# Editing a minibinder against a MarR family regulator

The starting design is a helical minibinder of 82 residues with no reliably predicted position on its target, a MarR family transcriptional regulator from Methanosarcinales.

Target sequence: MNSKIEAGLELISALGAVELEPIEIRDLLYNLISKDFNTIDKILEIAQKEKLLQLTEKTYLITPGASNLEFEKPKIVKQEERATCKFCKKKLSIGYYVVFKSHTYGPYGSSCIRKIYLDHLL

Starting binder: NEKKEREKIAKKIEKVAKLDLSDPEDKEKFNEFKEYMKGSLIKKIKELVLDDIEEFEKYGDFDKDNAKKFLEFLIEKLEYAQ

Every structure and binding effect described here is computed, not measured. Each mutant is made from and compared with the baseline, the best design so far. Edited residues always belong to the binder.

## Ser66, Lys73, Tyr76 and Arg77

Problem: What comes of serine in place of Asn66, lysine in place of Phe73, tyrosine in place of Glu76 and arginine in place of Lys77, all in helix 4?

Solution: A predicted loss. Neither design docks reliably, so contacts cannot explain it.

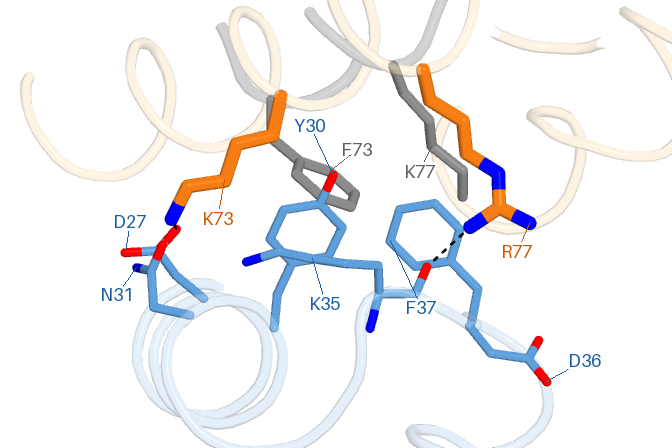
Lys73 and Arg77 (orange) and the old side chains (gray), with the old binder overlaid on the new pose, near target Asp27, Tyr30 and Phe37 (blue). Only one of the repeated predictions is pictured each time, with dashes for its possible hydrogen bonds; some don't hold up in repeat predictions, and the text doesn't count them.

## Asp66

Problem: How does aspartate in place of Asn66 fare alone?

Solution: It brings a predicted loss. Helix 4 acquires a negative charge with little change in shape, but there is still no dependable interface to interpret.

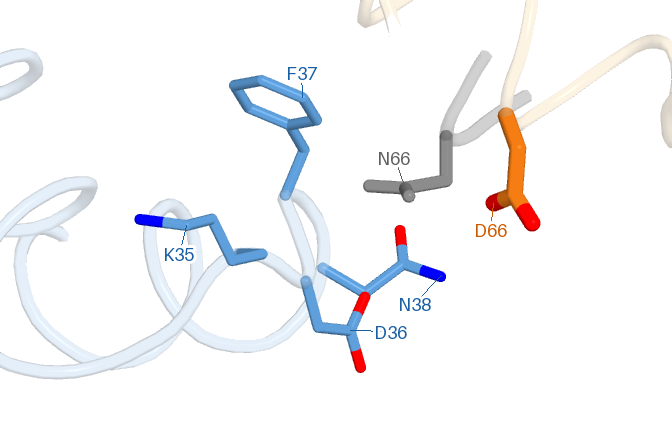
Aspartate in place of Asn66, near target Lys35, Asp36, Phe37 and Asn38.

## Ile10, Gln55 and Ser59

Problem: What follows from isoleucine in place of Ala10 in helix 1, with glutamine in place of Glu55 and serine in place of Tyr59 in helix 3?

Solution: A predicted gain makes this the baseline. The binder now takes a defined position, in which Gln55 hydrogen-bonds to target Lys35, and both Gln55 and Ser59 rest against that lysine. Ile10 makes no lasting target contact. Neutral polar side chains appear to suit this target loop, though no edit can be credited separately.

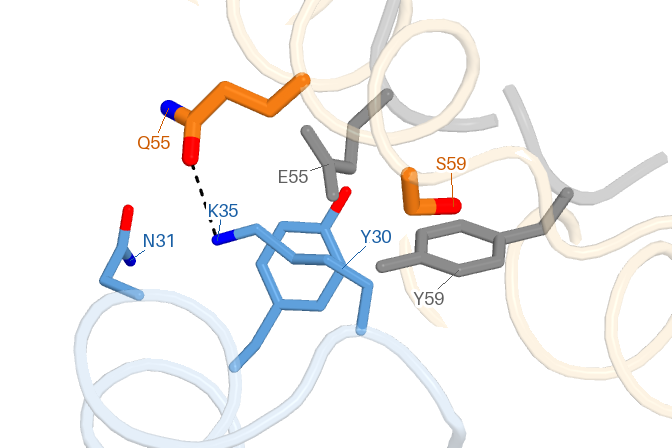
Gln55 and Ser59 near target Tyr30, Asn31 and Lys35, with the old binder overlaid on the new pose.

## Lys73

Problem: What does lysine in place of Phe73 do in helix 4?

Solution: The predicted loss is large. The phenylalanine ring lies against target Ile23, Asp27, Tyr30 and Phe37, whereas the mutant has no settled position. A flexible, charged chain probably cannot replace a ring on this largely hydrophobic patch.

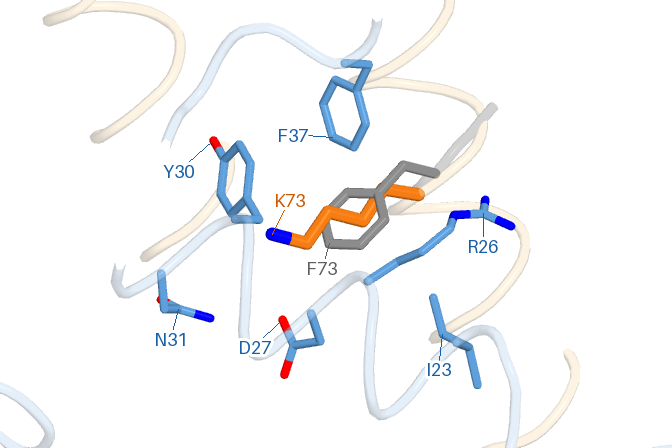
Lys73 overlaid on the earlier pose, near target Ile23, Asp27, Tyr30 and Phe37.

## Gly56, Asn65, Asp76 and Leu77

Problem: What if helix 3 takes glycine in place of Phe56, while helix 4 takes asparagine in place of Asp65, aspartate in place of Glu76 and leucine in place of Lys77?

Solution: The result is a predicted loss, and docking becomes uncertain. In the baseline, Glu76 and Lys77 touch target Ile23 and form salt bridges with target Arg26 and Asp27, respectively. The backbone of Phe56 hydrogen-bonds to target Tyr30, and Asp65 grazes target Asn38. Shortening one salt-bridge partner, neutralizing the other or loosening a helix with glycine could each contribute.

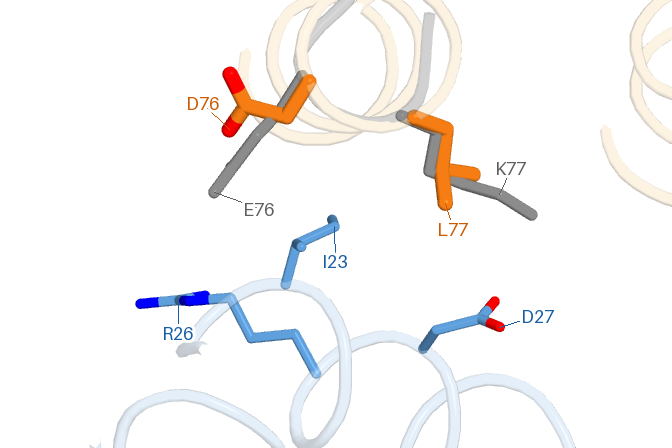
Asp76 and Leu77, near target Ile23, Arg26 and Asp27.

## Glu65, Trp70, Trp73 and His80

Problem: How does helix 4 respond to glutamate in place of Asp65, tryptophan in place of both Phe70 and Phe73, and histidine in place of Tyr80?

Solution: With a large predicted loss. Both baseline phenylalanines press against target Tyr30 and Phe37, and Tyr80 hydrogen-bonds to target Glu24. The mutant cannot be placed reliably. The bulkier tryptophans may crowd the patch, but their effect is not isolated.

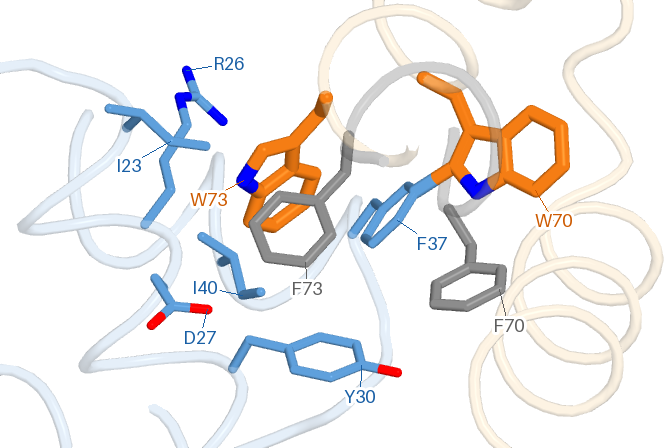
Trp70 and Trp73, near target Ile23, Tyr30, Phe37 and Ile40.

## Asn61, Asp70 and Asp76

Problem: What about asparagine in place of loop residue Asp61, with aspartate in place of both Phe70 and Glu76?

Solution: This mutant shows a large predicted loss and no clear docking. It removes a negative charge near target Asp36, but also swaps the ring facing target Tyr30 and Phe37 for an acid and shortens the partner of target Arg26. Burying a charge against aromatic rings is generally costly and may outweigh any relief.

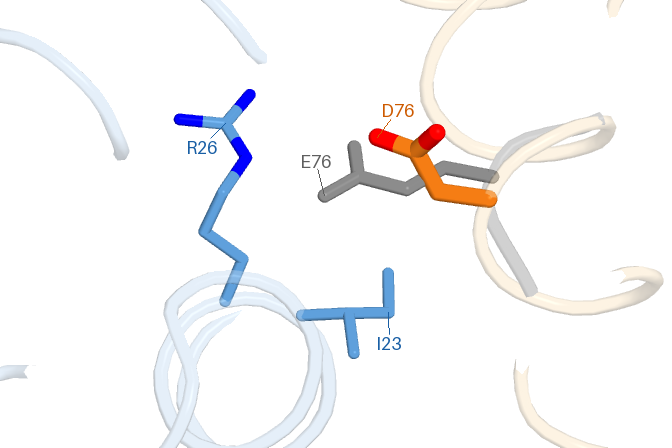
Aspartate in place of Glu76, near target Ile23 and Arg26.

## Asn69

Problem: What is the effect of asparagine in place of Lys69 in helix 4?

Solution: A large predicted loss. Lys69 lies along target Phe37, hydrogen-bonds to target Asn38 and pairs with target Asp41. Asparagine lacks both the reach and the charge, which probably explains why the binder's placement becomes uncertain.

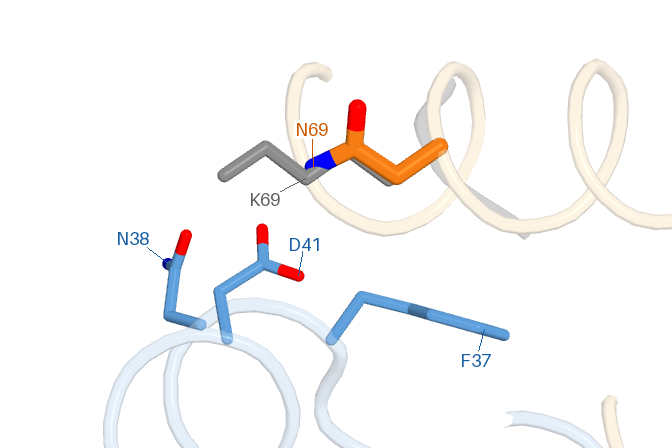
Asparagine in place of Lys69, near target Phe37, Asn38 and Asp41.

## Glu61

Problem: What happens with glutamate in place of Asp61 in the loop?

Solution: The edit gives a predicted gain and joins the baseline. Both acids sit near the like charge of target Asp36, but glutamate also nestles against target Lys35 and Asp36. Elsewhere, binder Lys77 gains packing with target Asp27. The extra length seems to improve the fit despite the repulsion.

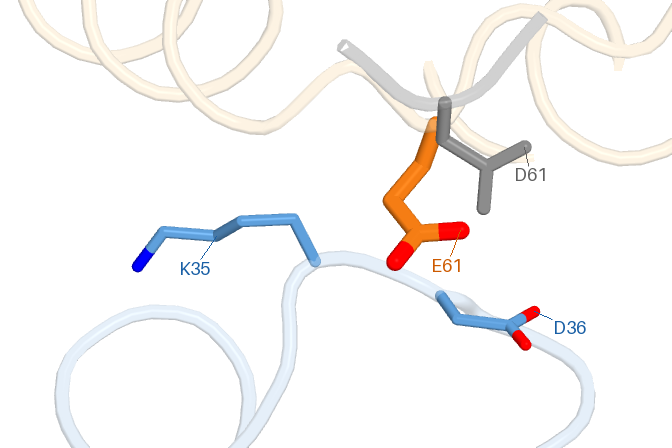
Glutamate in place of Asp61, near target Lys35 and Asp36.

## Arg77

Problem: How does arginine in place of Lys77 fare by itself?

Solution: It causes a large predicted loss. The salt bridge to target Asp27 survives, but packing against target Ile23 and Asp27 disappears. Binder Gln55 also loses a hydrogen bond to target Asn31, although binder Asn66 gains contact with target Phe37. Shape apparently matters here as well as charge.

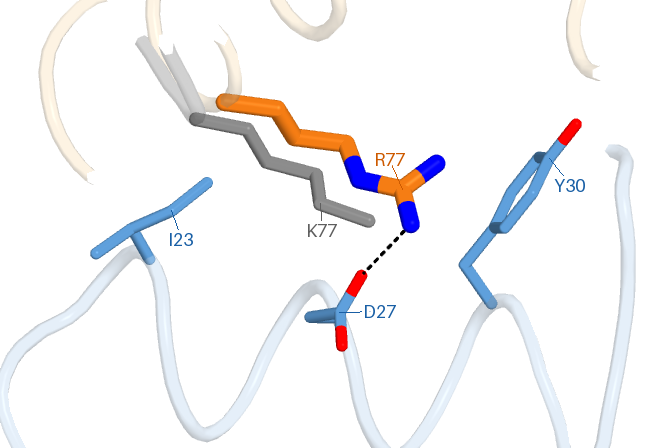
Arginine in place of Lys77, near target Ile23, Asp27 and Tyr30.

## Asn42, Asn52, Glu55 and Tyr59

Problem: What results from asparagine in place of both loop residue Ile42 and helix 3 residue Asp52, glutamate in place of Gln55 and tyrosine in place of Ser59?

Solution: A large loss is predicted. Binder position 52 loses its backbone hydrogen bond to target Tyr30, as does Phe56, and position 55 loses its bonds to target Asn31 and Lys35. Tyr59 adds a bond to the backbone of that lysine, apparently too little to compensate. Position 42 has no stable target contact in either design.

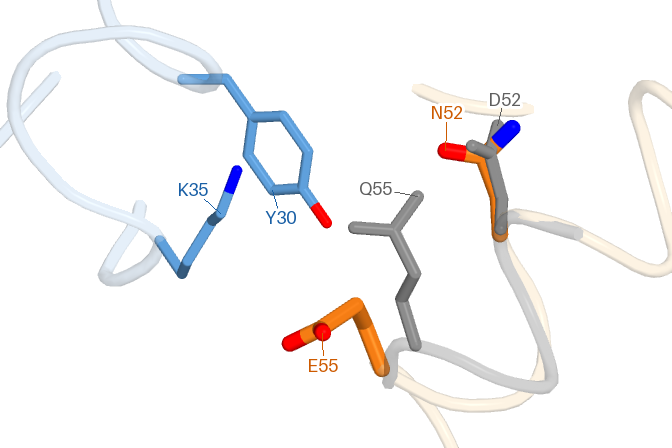
Glu55 and Asn52 near target Tyr30 and Lys35, with the old binder overlaid on the new pose.

## Lys40, Ser52, Asp57 and Asn63

Problem: What if the loops take lysine in place of Ser40 and asparagine in place of Asp63, while helix 3 takes serine in place of Asp52 and aspartate in place of Glu57?

Solution: The predicted gain is large, and all four edits enter the baseline. Ser52 keeps the backbone hydrogen bond to target Tyr30 while removing a negative charge near target Asp27. Reduced repulsion is a plausible cause, even though some packing is lost. The other edited residues make no consistent target contact, but may contribute indirectly.

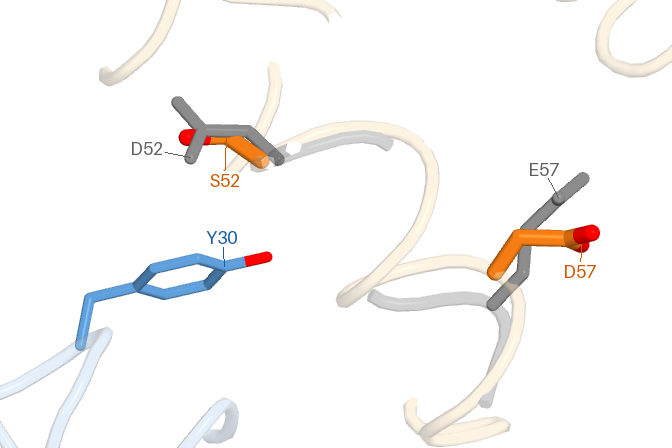
Ser52 and Asp57, shown with target Tyr30.

## Leu2, Asn51 and Asp54

Problem: What comes of leucine in place of Glu2 in helix 1, with asparagine in place of Asp51 and aspartate in place of Glu54 in helix 3?

Solution: The prediction is essentially unchanged, and the baseline stays. Asp51 forms a salt bridge with target Lys89, whereas Asn51 only brushes target Asn31, Phe87 and Lys89. The other two positions stay out of steady contact. That bridge appears dispensable.

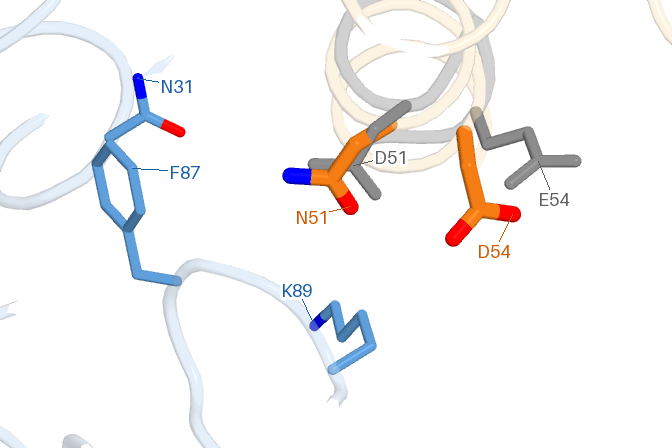
Asn51 and Asp54, shown with target Asn31, Phe87 and Lys89.

## Asn51, Pro52 and Leu64

Problem: How does the binder fare with asparagine in place of Asp51, proline in place of Ser52 and, in helix 4, leucine in place of Lys64?

Solution: It suffers a large predicted loss. Position 51 gives up its bridge to target Lys89, and position 52 its backbone bond to target Tyr30. Position 64 has no lasting target contact either way. Since the previous mutant tolerates Asn51, the other edits or their combination seem likelier causes.

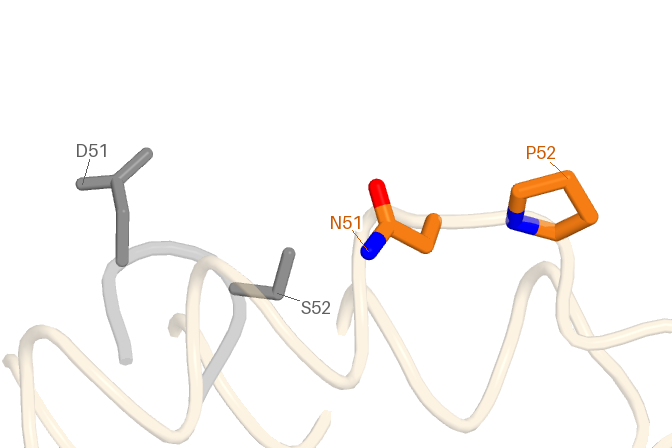
Asn51 and Pro52, with the old binder overlaid on the new pose and no target residue close enough to draw.

## Ile48

Problem: What does isoleucine in place of Leu48 do in helix 3?

Solution: It yields a predicted loss. Neither residue consistently touches the target, so contacts offer no explanation. Isoleucine branches nearer the backbone and may suit the helix less well.

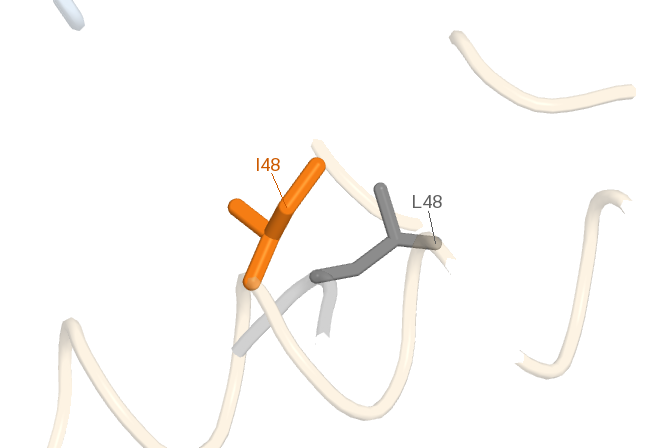
Isoleucine in place of Leu48, with no target residue close enough to draw.

## Ile16, Ser42, Pro52 and Ala80

Problem: What follows from isoleucine in place of Val16 in helix 1, serine in place of Ile42, proline in place of Ser52 and alanine in place of Tyr80?

Solution: A predicted gain carries all four into the baseline. Here Pro52 keeps the backbone bond to target Tyr30 and adds packing against it, so proline's effect seems to depend on accompanying edits. Ala80 only skims target Ile23, giving up tyrosine's contacts with target Glu21 and Glu24, and binder Asp51 loses its bridge to target Lys89. Ile16 and Ser42 make no regular target contact. No edit's share is isolated.

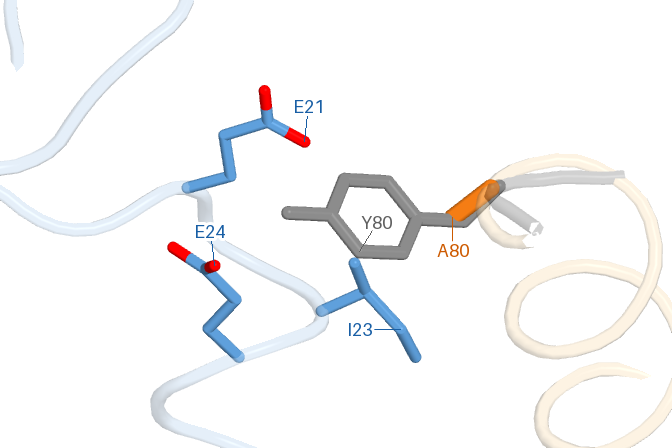
Alanine in place of Tyr80, near target Glu21, Ile23 and Glu24.

## Asp52, Glu55, Asp61 and Leu72

Problem: What about aspartate in place of both Pro52 and Glu61, glutamate in place of Gln55 and, in helix 4, leucine in place of Glu72?

Solution: Together they produce a large predicted loss. Asp52 returns a negative charge beside target Asp27 and loses the backbone bond to target Tyr30. Glu55 trades glutamine's contacts for salt bridges with target Lys35 and Lys89, while Asp61 lets go of the target loop. Position 72 remains without a stable contact. The new bridges apparently cannot make up for the lost packing and hydrogen bonds.

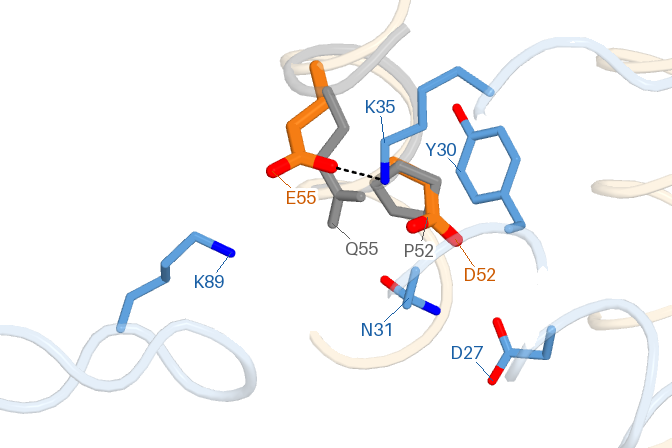
Glu55 and Asp52, shown with target Asp27, Tyr30, Asn31, Lys35 and Lys89.

## What this target wants from a binder

The best design is the mutant that adds Ile16, Ser42, Pro52 and Ala80 to the inherited Ile10, Lys40, Gln55, Asp57, Ser59, Glu61 and Asn63. It shows a large predicted gain over the start and has a confidently modelled interface.

Final binder: NEKKEREKIIKKIEKIAKLDLSDPEDKEKFNEFKEYMKGKLSKKIKELVLDPIEQFDKSGEFNKDNAKKFLEFLIEKLEAAQ

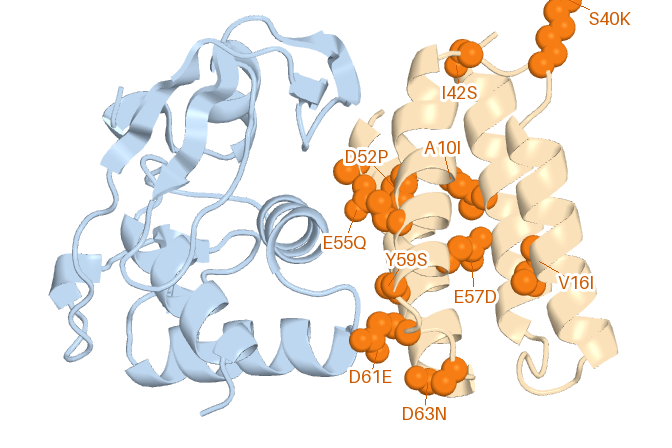
The final complex, with the target pale blue, the binder pale orange and side chains that differ from the start as orange spheres.

In binder helix 4, the predictions favor phenylalanines at positions 70 and 73, covering target Tyr30 and Phe37. Long charged side chains border them: Glu76 pairs with target Arg26, Lys77 pairs with target Asp27, and both lean on target Ile23. Lys69 reaches along target Phe37 to target Asn38.

In binder helix 3, they favor an uncharged residue at position 52, serine or, in a suitable context, proline, with backbone bonds from there and Phe56 to target Tyr30. Gln55 supplies hydrogen bonds to target Asn31 and Lys35. The binder's small Ser59, long Glu61 and polar Asn66 engage the target loop at Lys35 and Asp36.

The predictions argue against lysine at binder position 73, asparagine at 69, and even the conservative arginine at 77 or isoleucine at 48. Less directly, combined edits count against enlarging the central rings or placing acids at 52, 55 or 70. Overall, they favor close packing and well-placed hydrogen bonds around target Tyr30, Lys35 and Phe37 over extra salt bridges at the rim.